Tuning a minibinder against a DUF306 domain

The starting design is a 79-residue minibinder that lays its first helix and third strand against a DUF306 domain-containing protein from Arenimonas sp. SCN 70-307.

Target sequence: MEPEAAESADGNAGAGAADAPAWQGVTWQIIEAGGAAVPEGSPASIEFNIEGQVTGNSGCNRFTGGYVAEGDGLTFQPIAGTRMMCPPEAMAVETAVFAVLQGQARVSVDADGRLVVEGAGGTLVAVPAN

Starting binder: SYIREFQDELLYIYAKYIKDPYRVLREVRRAMRRFERETGVRARLRRRGTYYYVYLRDERGYWYVVFDFNLPRSWLENQ

The binder's helix crosses the target's R62, F63 and T64, while its strand runs alongside the target's P78 to R83, pairing backbone to backbone with G81 and R83. All structures and binding outcomes here are computed, and none has been measured. Each trial makes one swap in the reference, the best design so far.

Trial 1 swaps F to L at position 69, in the binder's third strand, where the ring rests on the target's A80. The variant is predicted to bind about equally well. Leucine keeps that contact, and the binder's N70 gains a backbone hydrogen bond with the target's I79. A smaller hydrophobic group seems sufficient here, but a tie leaves the reference unchanged.

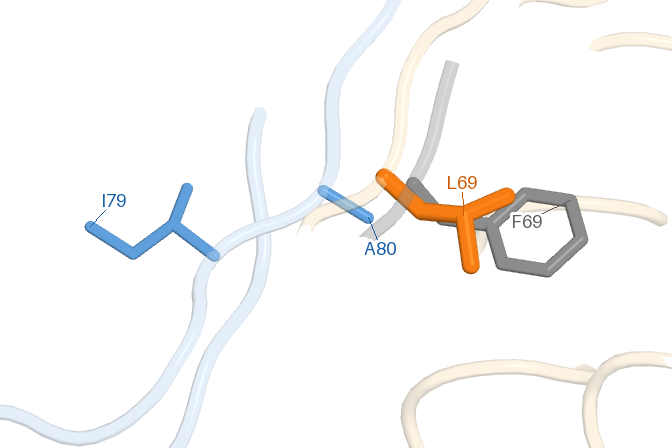
F to L at position 69 near the target's I79 and A80, with the old side chain gray, the new one orange and target residues blue. Only one of the repeated predictions is pictured each time, with dashes for its possible hydrogen bonds; a bond that most other predictions lack is treated as absent in the text.

Trial 2 swaps Y to P at position 12, a first-helix residue with no lasting target contact. The predicted effect on binding is a reduction. Proline makes no steady contact either, so the likely cause is internal: it cannot donate a backbone hydrogen bond and may distort the helix.

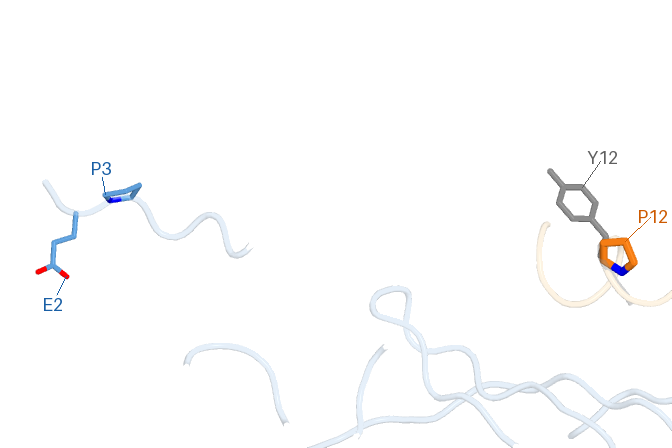
Y to P at position 12, shown with the target's E2 and P3.

Trial 3 swaps D to I at position 8, where the helix forms a salt bridge with the target's R62. In the model, affinity is lost. Isoleucine still touches R62, and new contacts appear from the binder's Q7 and L11, but these apparently cannot make up for the missing charge pair.

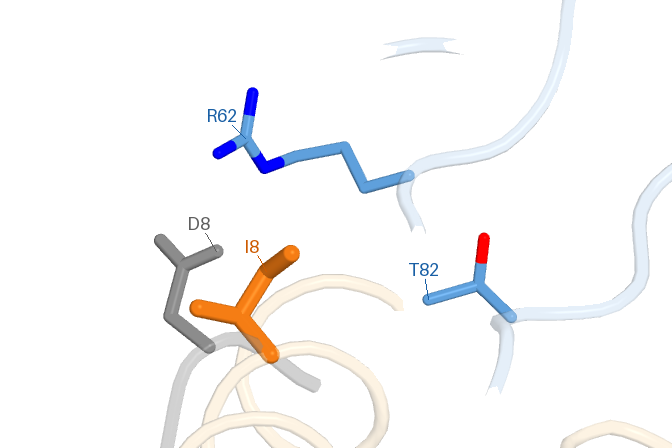
D to I at position 8, with the target's R62 and T82.

Trial 4 swaps Q to Y at position 7, a helix residue that hydrogen-bonds to the target's R62 and leans on T82. By prediction, the binder may well hold on just as before. Tyrosine keeps the T82 contact and drops the hydrogen bond, suggesting that this bond is dispensable.

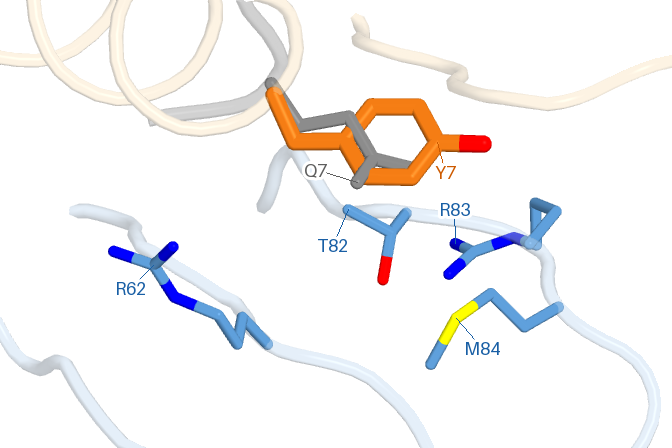
Q to Y at position 7, with the target's R62, T82, R83 and M84.

Trial 5 swaps R to E at position 4, early in the helix and lying against the target's R62. Binding is expected to be neither stronger nor weaker. An opposite charge could attract R62, but glutamate only grazes it, which may be why the reversal brings nothing.

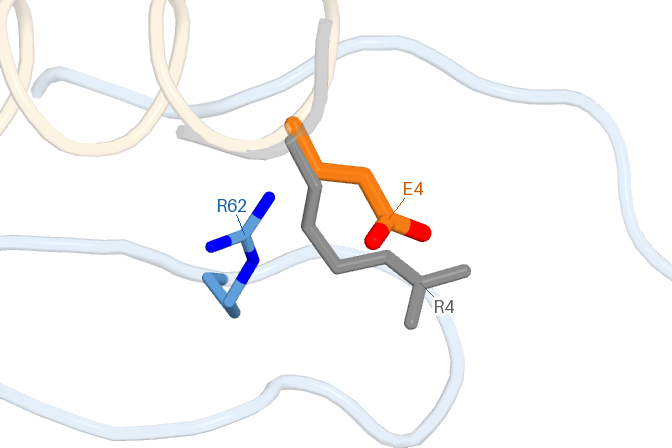
R to E at position 4, with the target's R62.

Trial 6 swaps A to N at position 15, a helix residue that touches the target's T64 and hydrogen-bonds through its backbone to Q53. This variant probably binds about equally, according to the model. Asparagine adds packing on Q53 and a hydrogen bond to T64, while the binder's Y14 loses touch with T64. The gains and loss may cancel.

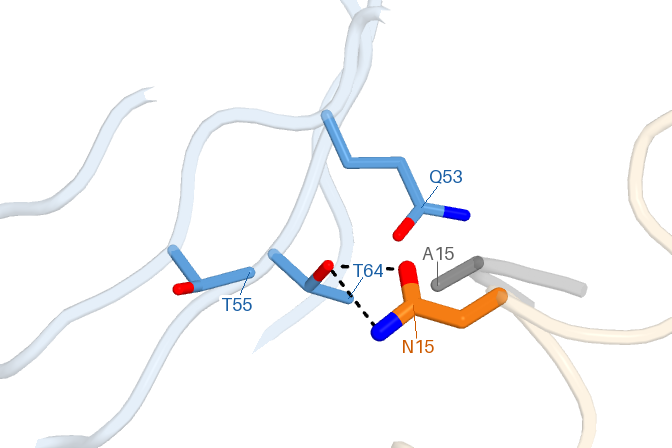
A to N at position 15, with the target's Q53, T55 and T64.

Trial 7 swaps D to W at position 68, a strand residue that pairs with the backbone of the target's G81 and forms a salt bridge with R83. The computed effect on binding is an improvement, and the variant becomes the reference. Tryptophan keeps the backbone bond and spreads over the target's I79, A80, G81, R83 and F98. Covering this largely nonpolar patch seems worth more than the salt bridge. The binder's N70 also gains its backbone bond with I79, though that brought no clear benefit in trial 1.

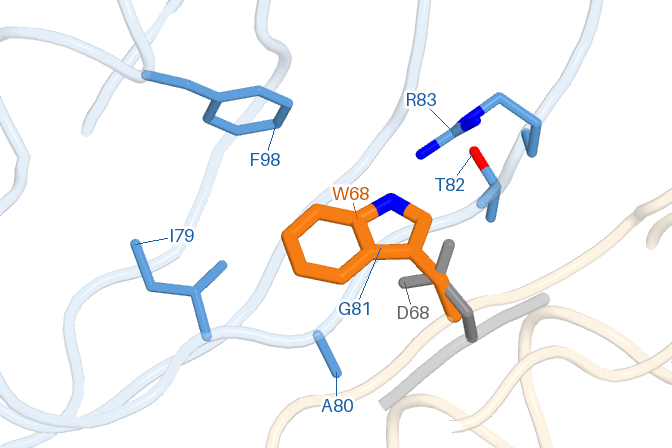
D to W at position 68, with the target's I79 through R83 and F98.

Trial 8 swaps F to R at position 67, whose ring extends from the strand onto the target's A80, G81 and T82. Predicted affinity falls sharply. The model cannot place this variant on the target with confidence, so its contacts are unknown. A charged side chain is presumably a poor substitute for a ring covering these small residues.

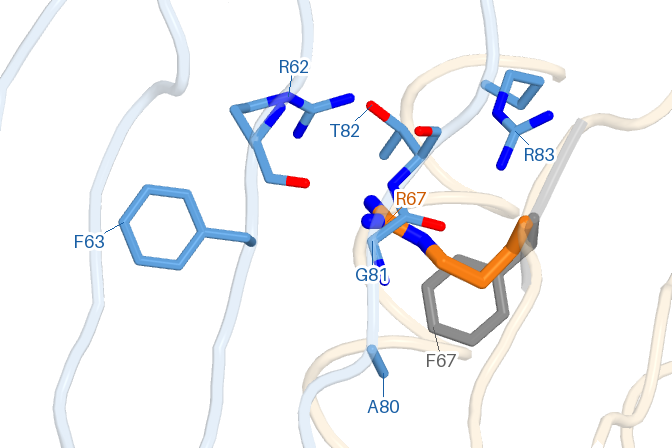
F to R at position 67, laid onto the earlier design's pose, with the target's R62, F63 and A80 through R83.

Trial 9 swaps Y to F at position 14 in the helix. In the current reference, tyrosine lies on the target's T64, P78, I79 and A80 and hydrogen-bonds to the backbone of P78 and I79. The binder is predicted to grip more tightly, so F14 joins W68 in the reference. Phenylalanine keeps the packing without those bonds, and the binder's I18 now reaches P78. The ring appears to be what matters, and the hydroxyl may have cost more to bury than its bonds repaid.

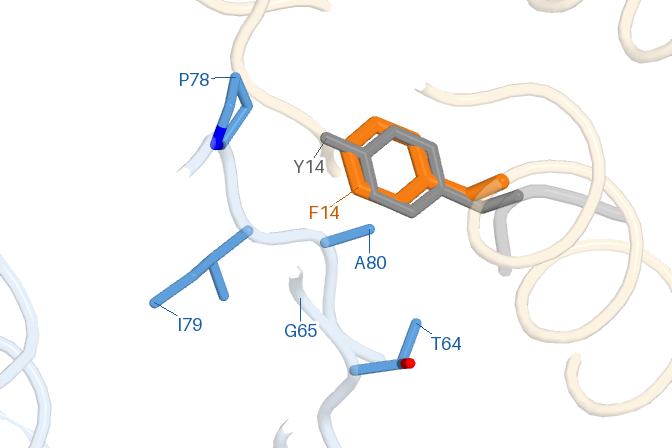
Y to F at position 14, with the target's T64, G65, P78, I79 and A80.

Trial 10 swaps N to Q at position 70, the strand residue whose backbone now bonds with the target's I79. There is reason to expect no real change in binding. Glutamine preserves that bond, adds another to the I79 backbone and touches P78, but the additions seem to count for little.

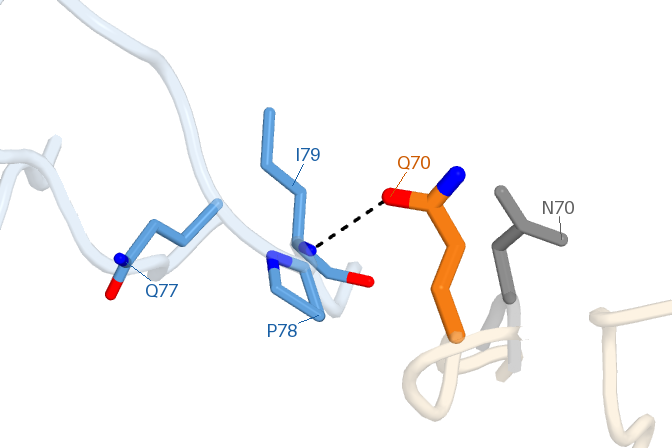
N to Q at position 70, with the target's Q77, P78 and I79.

Trial 11 swaps N to Y at position 70, again replacing the asparagine paired with the target's I79. The modelled variant binds about as well as the reference. The backbone bond survives, tyrosine rests on P78 and the binder's A15 touches T64. Extra bulk here is apparently tolerated without being useful.

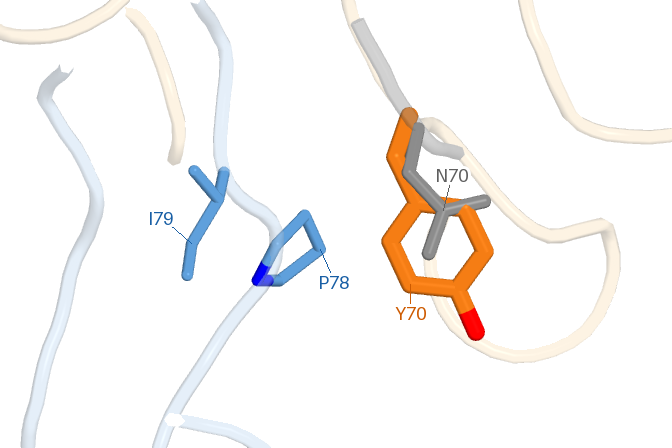
N to Y at position 70, with the target's P78 and I79.

Trial 12 swaps N to S at position 70, shortening the side chain at that same pairing with I79. The predicted effect is neutral. Serine makes only the backbone bond. Every residue tried here keeps it, so the position probably contributes through its main chain, and N70 stays.

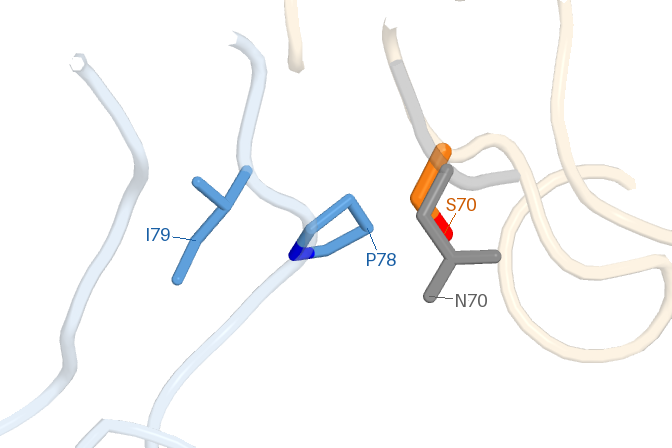
N to S at position 70, with the target's P78 and I79.

Trial 13 swaps L to N at position 11, a helix residue nestled against the target's F63, T64 and T82. A great deal of computed affinity is lost. Asparagine touches only T64, and the binder's Q7 loses its hydrogen bond to R62. That bond looked dispensable in trial 4, so the likelier cause is replacing hydrophobic packing with a polar amide.

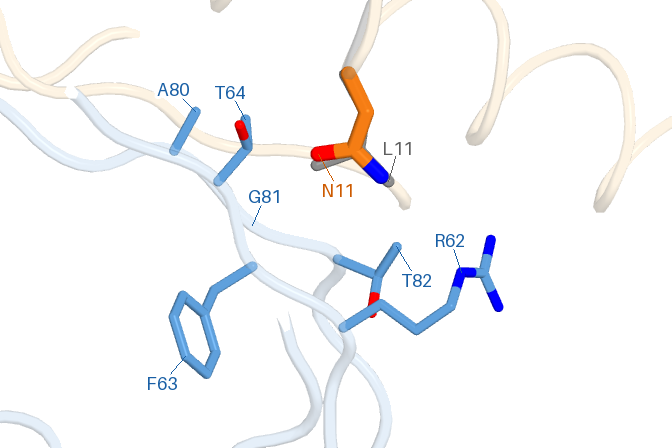
L to N at position 11, with the target's R62 through T64 and A80 through T82.

Trial 14 swaps F to S at position 14, removing the ring that covers the target's T64, P78, I79 and A80. The binder is expected to bind far less avidly. Serine barely brushes T64 and A80. The binder's I18 shifts from P78 to G65, A15 meets T64 and Q7 lets go of R62. A small polar residue probably leaves too much of the ring's space empty.

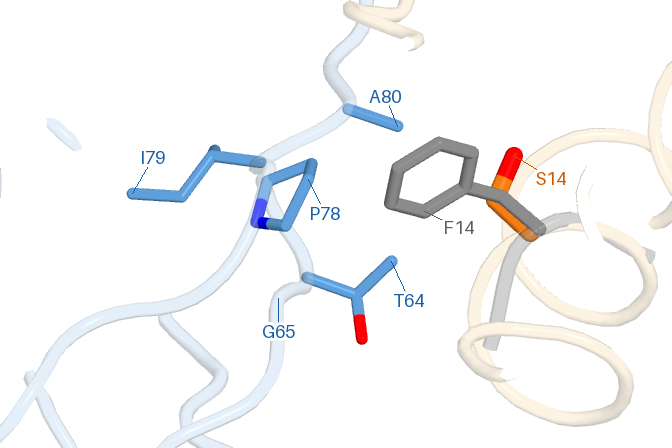
F to S at position 14, with the target's T64, G65, P78, I79 and A80.

Trial 15 swaps F to L at position 14, putting a branched side chain on that same patch. The expectation is weaker binding, though the drop is smaller than with serine. Leucine reaches only the target's A80, and the binder's N70 loses its backbone bond with I79. Hydrophobic character alone seems insufficient without the ring's breadth.

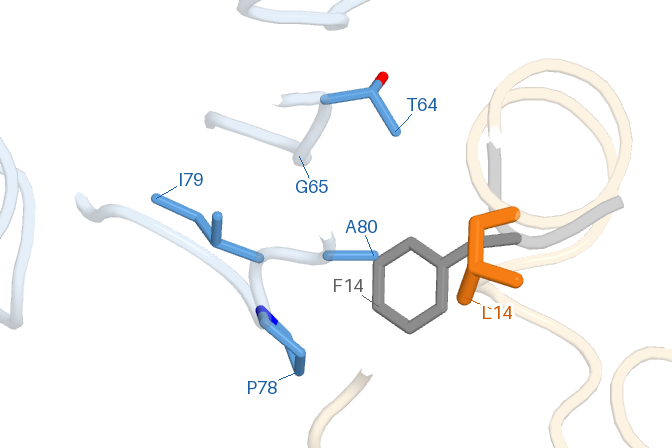
F to L at position 14, with the target's T64, G65, P78, I79 and A80.

Trial 16 swaps I to V at position 18, in the loop after the helix, where it touches the target's P78. The variant is predicted to bind about equally. Valine still reaches P78, which may be all this spot needs. Added contacts from the binder's A15 and W68 make no clear difference, and I18 stays.

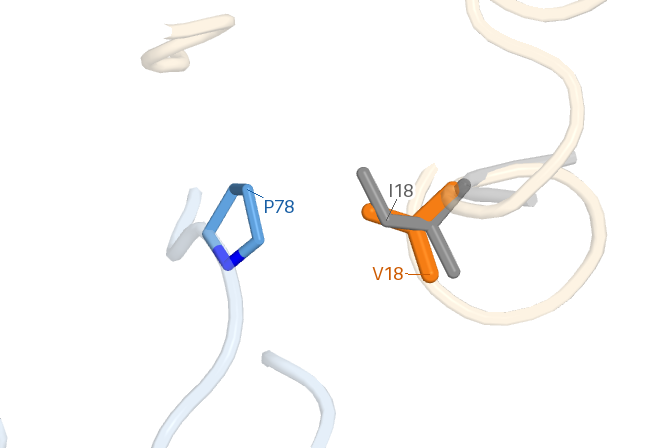
I to V at position 18, with the target's P78.

The best design overall carries two swaps, D to W at position 68 and Y to F at position 14. It has a confidently modelled interface and is predicted to bind far better than the start.

Final binder: SYIREFQDELLYIFAKYIKDPYRVLREVRRAMRRFERETGVRARLRRRGTYYYVYLRDERGYWYVVFWFNLPRSWLENQ

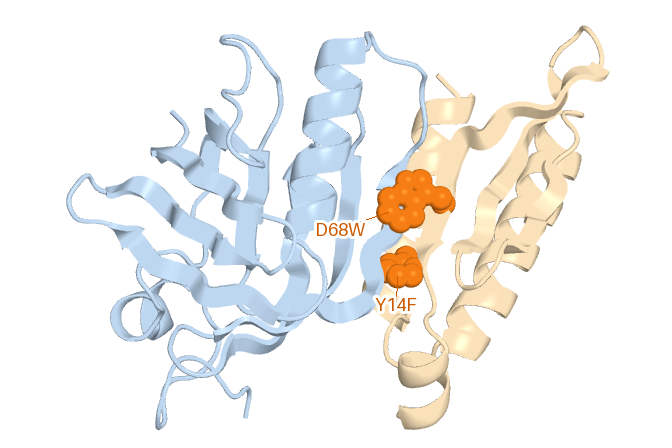
The whole final complex, with the target pale blue, the binder pale orange and the side chains that differ from the start as orange spheres.

For this target, the predictions favor a strand paired with the backbone of its I79, G81 and R83, surrounded by broad hydrophobic packing. On the binder, that means phenylalanine at 14 over the target's T64 and P78 to A80, leucine at 11 against F63, T64 and T82, phenylalanine at 67 over A80 to T82, and tryptophan at 68 reaching F98. They also favor an acidic residue at 8, facing the target's R62. Binder positions 4, 7, 15, 18, 69 and 70 tolerate the alternatives tried. The changes to avoid, going by the models, are polar or charged replacements at 11 and 67, a smaller side chain at 14, loss of the charge at 8, and proline within the first helix.